Editing a minibinder against a Shewanella PepSY domain-containing protein

The starting design is a helical, 77-residue minibinder that rests its third and fourth helices against strands and a loop of a PepSY domain-containing protein from Shewanella. All structures and binding effects here come from computation, not measurement.

Target sequence: MHAGPFAKPERTTQGQEAKLKVRSGDEAARLVKQAYGGKVLRVQSVKVNGNPGYRVKLLQDSGRIVYVSVDARSGRLQAN

Starting binder: SRLARLEAIFKYLAGKLKKAKSAKEARDIIKQFNKIVKKYPSAEVRKLAVSIIVEALEGEENEDEFLEILSEVFNEQ

Predicted starting complex, target first:
Amino acid sequence: MHAGPFAKPERTTQGQEAKLKVRSGDEAARLVKQAYGGKVLRVQSVKVNGNPGYRVKLLQDSGRIVYVSVDARSGRLQAN
Amino acid sequence: SRLARLEAIFKYLAGKLKKAKSAKEARDIIKQFNKIVKKYPSAEVRKLAVSIIVEALEGEENEDEFLEILSEVFNEQ
């Protein structure tokens, strides 16, 4: 068997995606939704505390829009 | 039940929201949602209104803009 996405050369960078705990905007969105609920509206790549990261725009069930920063290196989420 | 009646009203308003051509139209319709939410203040009614608006706007070209309006209107003091 082969054909899985893992057979593609597009692994994250060699072993060093171990340096980034969050490896894509889609992963950041999923983590934010898991932590805060609601609906993710937008994910934008940004620097967070000097690290690669994401700014996730989230619509909460209450109708409030909040932004959650995701530090891609540490995996830390912080609502602003 | 009250919740079922409110759901029907919200779905009617959502149909109008899908047809809105401007931010002003969308805001007026979302204010109608919020008026009902304030008249029947509960987490359940608010969540129902929000969920129906989100579903109505999903995939529409104006989705982001109108969801910003939802947040503004629903968070007025």
């Amino acid at each position: 068997m082969h054909a899985g996405p893992f057979a593609k050369p597009e692994r994250t960078t060699q072993g060093q995606e171990a340096k980034l705990k969050v490896r894509s905007g889609d992963e950041a969105a999923r983590l934010v939704k898991q932590a805060y609920g609601g609906k993710v509206l937008r994910v934008q790549s940004v620097k967070v505390n000097g690290n690669p990261g994401y700014r996730v725009k989230l619509l909460q069930d209450s109708g409030r829009i909040v932004y959650v920063s995701v530090d891609a290196r540490s995996g830390r989420l912080q609502a602003n | 039940s009250r919740l079922a009646r409110l759901e029907a009203i919200f779905k009617y308003l959502a149909g109008k929201l899908k047809k809105a051509k401007s931010a002003k139209e969308a805001r007026d319709i979302i204010k109608q949602f919020n008026k009902i939410v304030k008249k029947y203040p509960s987490a359940e009614v608010r969540k129902l209104a929000v969920s129906i608006i989100v579903e109505a706007l999903e995939g529409e070209e104006n989705e982001d803009e109108f969801l910003e309006i939802l947040s503004e209107v629903f968070n007025e003091q």

On the binder's helix 3, Arg46, Lys47 and Val50 meet the target's Asp61, Ser62 and Gly63. On helix 4, Leu67 and Leu70 cover target Leu59, Glu68 pairs with target Lys57, and Ser71 hydrogen-bonds to the target's backbone. Edited residues always belong to the binder.

Ile52 has no steady target contact, and Glu63 grazes target Lys39. Does changing Ile52 to Val and Glu63 to Lys improve binding, or is it a liability?

It improves predicted binding, and both edits enter the running best. Val52 makes no steady contact either, and Lys63 puts a positive charge beside target Lys39, so the contacts don't explain the gain.

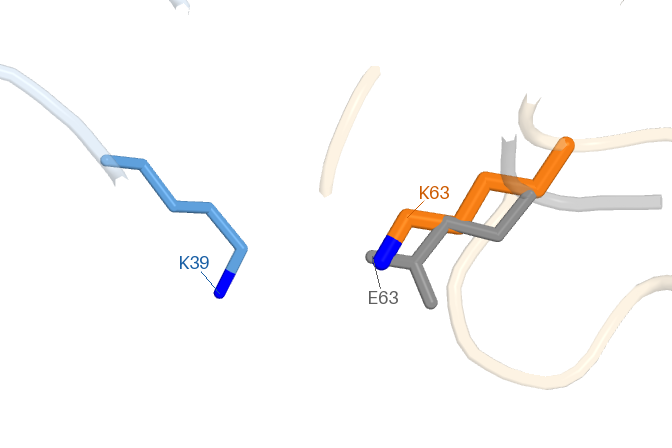
Glu63 to Lys near target Lys39, with the old side chain gray, the new one orange and the target blue. The close-ups each come from a single predicted structure, whose polar contacts are dashed; the discussion ignores those that don't recur across predictions.

Leu3 lacks steady contact, Asp64 forms a salt bridge with target Arg42, and Asn75 leans on target Arg64. How do Leu3 to Arg, Asp64 to Glu and Asn75 to Phe alter recognition of the target?

Predicted recognition improves, and all three edits join the running best. Arg3 stays out of the interface, Glu64 bridges target Arg42 and Lys57, and Phe75 lies across target Ser62, Gly63 and Arg64. The longer acid and broad ring may together outweigh losses elsewhere, including binder Lys47's salt bridge to target Asp61.

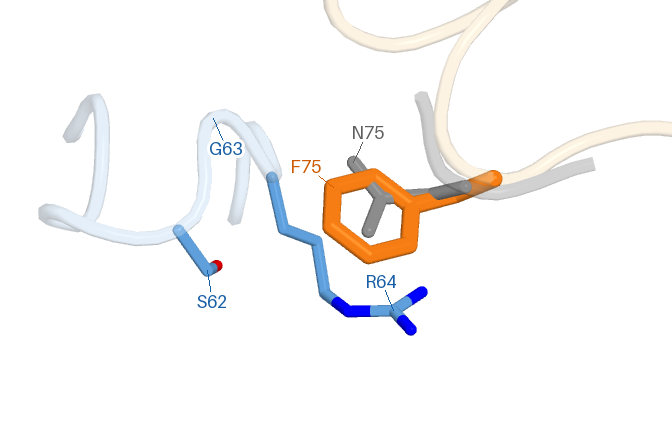
Asn75 to Phe beside target Ser62, Gly63 and Arg64.

Lys47 touches target Asp61, while Glu64 and Phe75 hold the contacts just described. Do Lys47 to Arg, Glu64 to Gln and Phe75 to Gln raise, lower or preserve binding?

They lower predicted binding sharply and are dropped. No reliable pose emerges, though losing both the acid and the ring is a plausible cause.

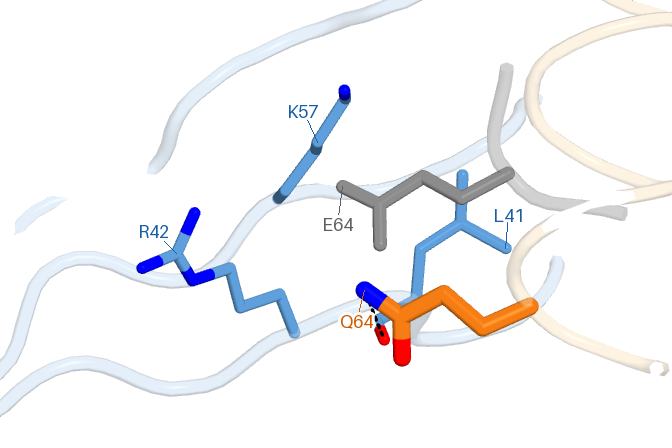
Glu64 to Gln near target Leu41, Arg42 and Lys57.

How would binding shift with Glu64 to Gln and Phe75 to His, replacing the acid at target Arg42 and Lys57 and the ring over target Gly63?

It would likely weaken greatly, so the running best stands. Gln64 hydrogen-bonds to target Lys57 and the Leu41 backbone, and His75 to target Ser62 and Arg64. These bonds seem a poor exchange for charge pairing and nonpolar packing.

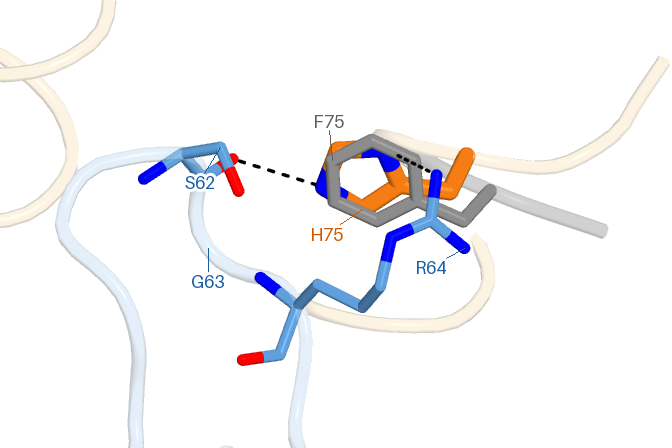
Phe75 to His beside target Ser62, Gly63 and Arg64.

Glu58, in a binder loop, brushes target Lys39, and Leu67 rests on target Leu59. Compared with the running best, does a variant with Glu58 to Lys and Leu67 to Val bind better?

No, predicted binding declines steeply, and the binder's placement becomes uncertain. The shorter valine may not reach target Leu59, and the lysine may repel target Lys39.

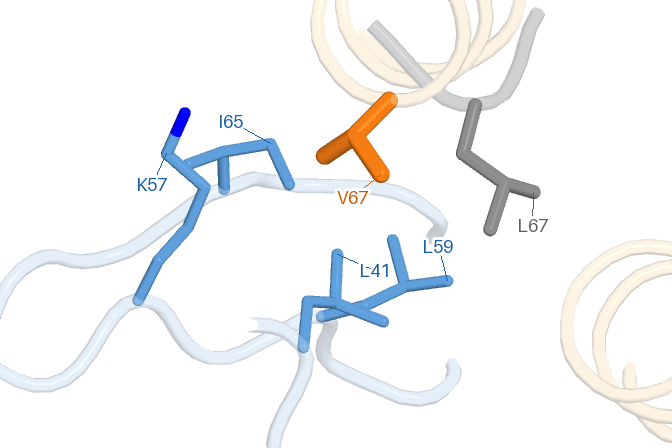
Leu67 to Val among target Leu41, Lys57, Leu59 and Ile65.

Val50 sits against target Gly63, Leu70 skims it, and Leu67 meets target Leu59. Does combining Val50 to Leu, Leu67 to Met and Leu70 to His improve binding, or is it a liability?

It's a major predicted liability, leaving no dependable pose. Larger or more polar side chains may fit this close-packed patch poorly.

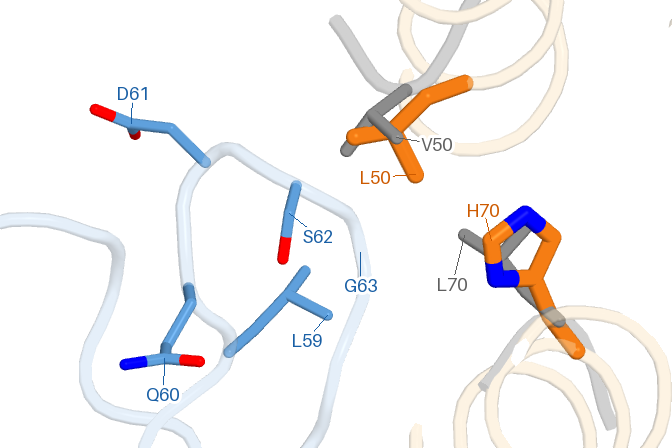
Val50 to Leu and Leu70 to His along target Leu59 through Gly63.

Arg46 touches target Ser62, Glu68 pairs with target Lys57, and Ser71 hydrogen-bonds to the backbone of target Gly63 and Ile65. How do Arg46 to Ala, Glu68 to Met and Ser71 to Gln alter recognition?

Modelled recognition worsens greatly, with no clear bound arrangement. Methionine cannot form a salt bridge, and glutamine is probably too long to reproduce serine's backbone bonds.

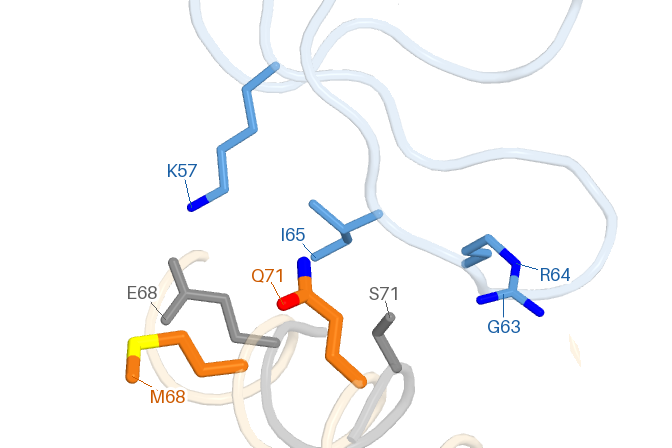
Ser71 to Gln and Glu68 to Met, overlaid on the earlier pose near target Lys57, Gly63 and Ile65.

Glu64 bridges target Arg42 and Lys57, and Leu67 covers target Leu59. Do Glu64 to His and Leu67 to Ala raise, lower or preserve binding?

They lower computed binding severely, and the pose is unresolved. Removing a negative charge and a hydrophobic contact together probably loosens helix 4's hold.

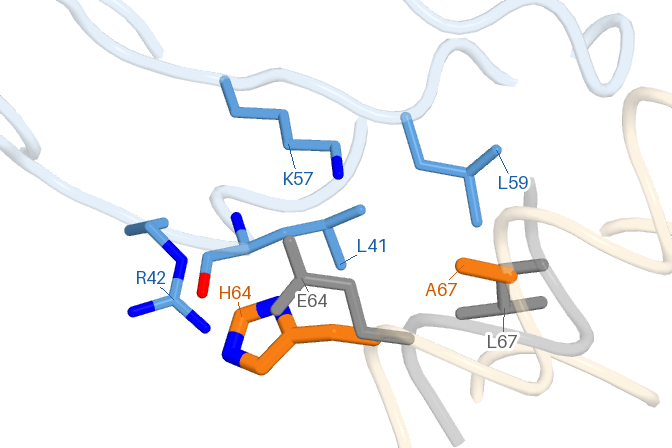
Glu64 to His and Leu67 to Ala near target Leu41, Arg42, Lys57 and Leu59.

How would binding shift with Glu64 to Asp and Phe75 to Glu, shortening the acid at target Arg42 and Lys57 and replacing the ring on target Ser62 through Arg64?

It would likely weaken greatly. The binder moves: Glu75 pairs with target Lys57 and contacts target Ile65 and Tyr67, Asp64 loses steady contact, and binder Leu67 leaves target Leu59. The new acid may draw the helix out of register.

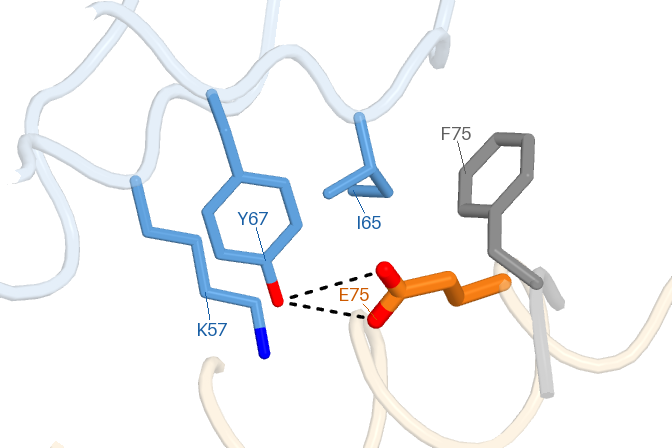
Phe75 to Glu near target Lys57, Ile65 and Tyr67, with the old binder overlaid on the new pose.

Ala8 has no steady contact, Glu64 reaches target Arg42 and Lys57, and Phe75 spans target Ser62 through Arg64. Does a variant with Ala8 to Ile, Glu64 to Asp and Phe75 to Gln bind better than the running best?

No, predicted binding declines. Ile8 adds no contact, Asp64 pairs only with target Arg42, and Gln75 touches and hydrogen-bonds to target Arg64. This resembles the starting interface, and the shorter reach and missing ring may explain the decline.

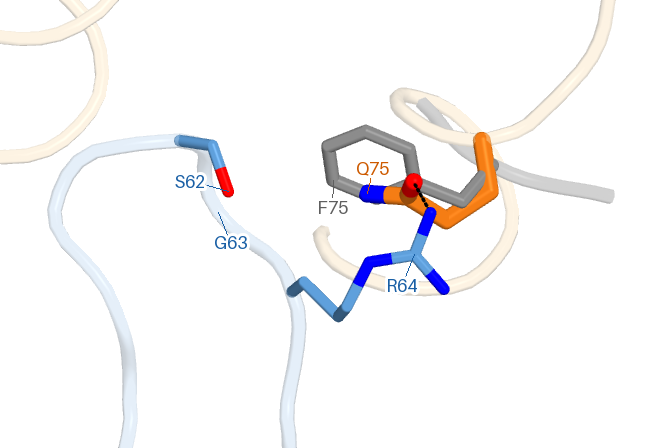
Phe75 to Gln beside target Ser62, Gly63 and Arg64.

Arg46 and Lys47 lie against Ser62 and Asp61 in the target's loop. Does changing Arg46 to Lys and Lys47 to Glu improve binding, or is it a liability?

It's predicted to be a serious liability, and no trustworthy pose remains. Repulsion between Glu47 and target Asp61 is a likely contributor.

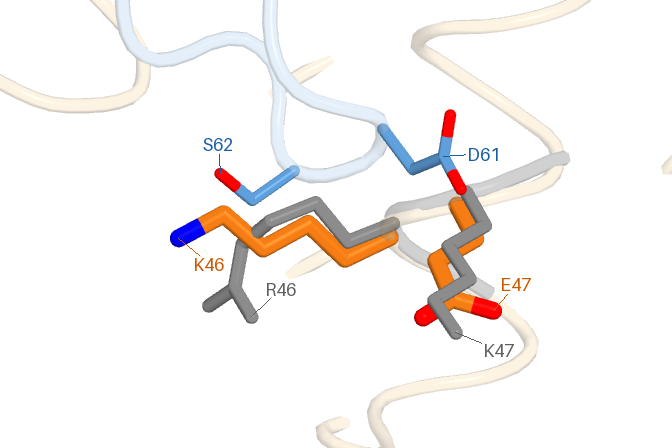
Lys47 to Glu and Arg46 to Lys, overlaid on the earlier pose near target Asp61 and Ser62.

With Arg46 and Lys47 on that same loop and Leu70 just reaching target Gly63, how do Arg46 to Met, Lys47 to Arg and Leu70 to Tyr alter recognition?

Computed recognition is far worse, and the binder cannot be placed reliably. Tyrosine may crowd the target's backbone, though either helix 3 edit could also be responsible.

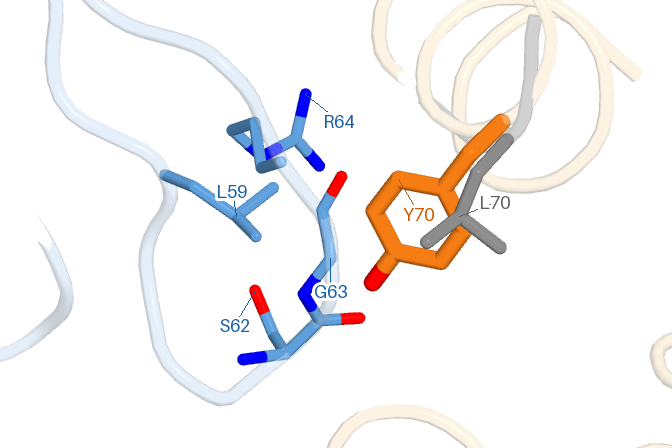
Leu70 to Tyr, overlaid on the earlier pose near target Leu59 and Ser62 through Arg64.

Glu55 makes no steady contact, while Glu64 pairs with target Arg42 and Lys57. Do Glu55 to Lys and Glu64 to Asp raise, lower or preserve binding?

They lower predicted binding greatly. Lys55 finds no steady partner, and Asp64 only grazes target Arg42. Aspartate appears too short to bridge both partners, and extra positive charge may not suit this basic surface.

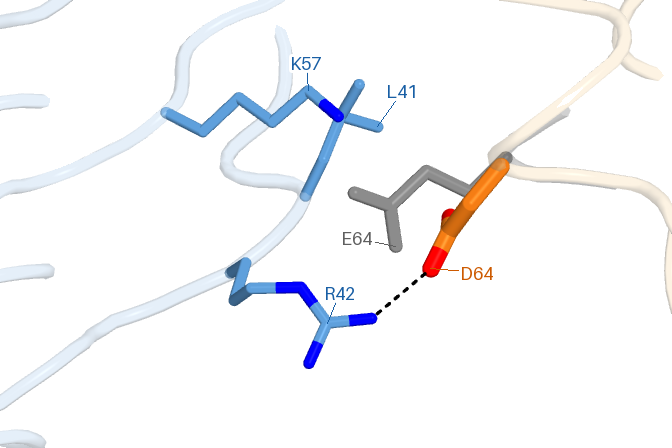
Glu64 to Asp near target Leu41, Arg42 and Lys57.

Arg46 meets target Ser62, Leu67 rests on target Leu59, and Leu70 brushes target Gly63. How would binding shift with Arg46 to Gly, Leu67 to Ile and Leu70 to Phe?

It would probably weaken drastically, and no convincing pose appears. Glycine may destabilise helix 3, while the reshaped hydrophobic side chains may fit poorly.

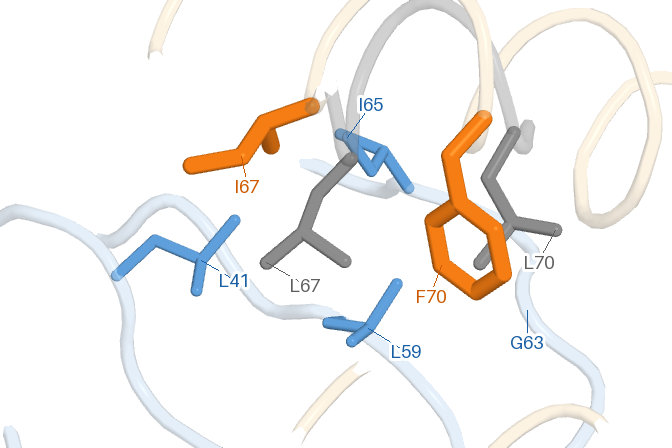
Leu67 to Ile and Leu70 to Phe, overlaid on the earlier pose near target Leu41, Leu59, Gly63 and Ile65.

Given Arg46's contact with target Ser62 and Glu64's with target Arg42 and Lys57, do Arg46 to Phe and Glu64 to Gln improve on the running best?

No, expected binding falls a long way, with the pose in doubt. Neutral glutamine cannot keep the salt bridges, and phenylalanine may not suit the polar loop.

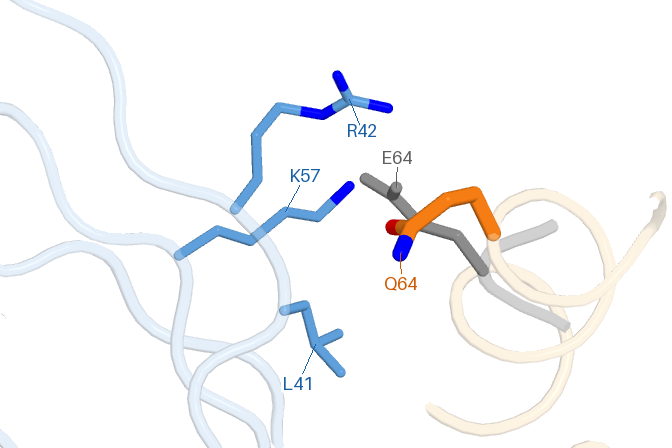
Glu64 to Gln, overlaid on the earlier pose near target Leu41, Arg42 and Lys57.

Glu64 and Glu68 both pair with target Lys57, and Glu64 also with target Arg42. Does changing Glu64 to Tyr and Glu68 to Ile improve binding, or is it a liability?

It's a large predicted liability, with no settled pose. Those target charges are presumably left without acidic partners.

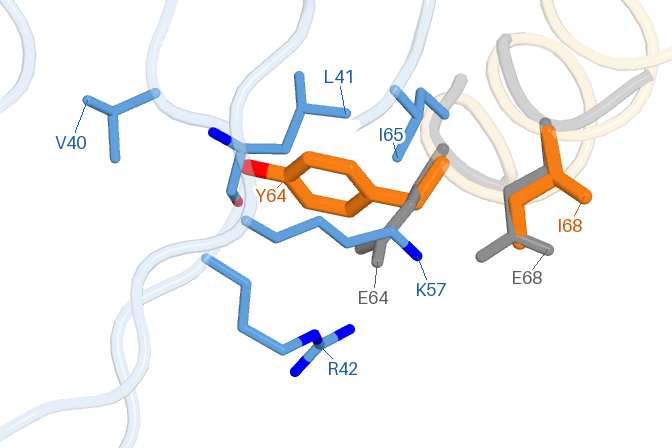
Glu64 to Tyr and Glu68 to Ile, overlaid on the earlier pose near target Arg42, Lys57 and Ile65.

The best design overall is the second variant, carrying Leu3 to Arg, Ile52 to Val, Glu63 to Lys, Asp64 to Glu and Asn75 to Phe. It is predicted to bind far better than the start, with moderate confidence in its interface.

Final binder: SRRARLEAIFKYLAGKLKKAKSAKEARDIIKQFNKIVKKYPSAEVRKLAVSVIVEALEGEENKEEFLEILSEVFFEQ

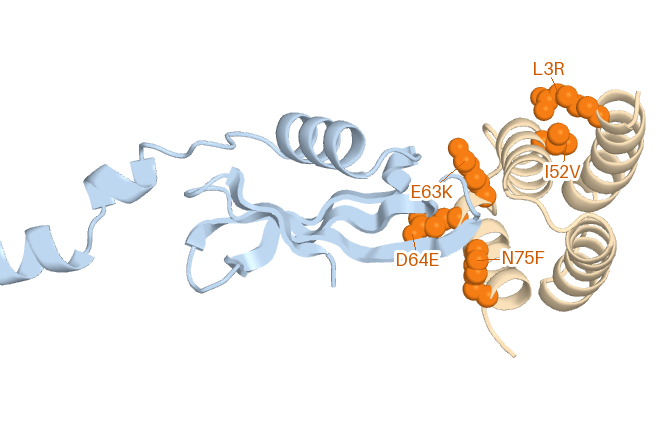
The final complex, with the target pale blue, the binder pale orange and side chains that differ from the start as orange spheres.

The predictions favor a binder whose helix 4 carries most of the interface: glutamate at 64 for target Arg42 and Lys57, another at 68 for Lys57, leucine at 67 on target Leu59, a small serine at 71 bonding to the target's backbone, and phenylalanine at 75 across target Ser62 through Arg64. On helix 3, they favor keeping Arg46 and Lys47 at the target's loop, and compact valines at 50 and 54 against target Gly63 and Lys39.

They disfavor shortening or neutralising the acid at binder position 64, removing the one at 68, placing an acid at 47 or a polar residue at 75, reshaping Leu67, and adding bulk at 50, 70 or 71. Every variant combines edits, so each of these preferences remains an inference.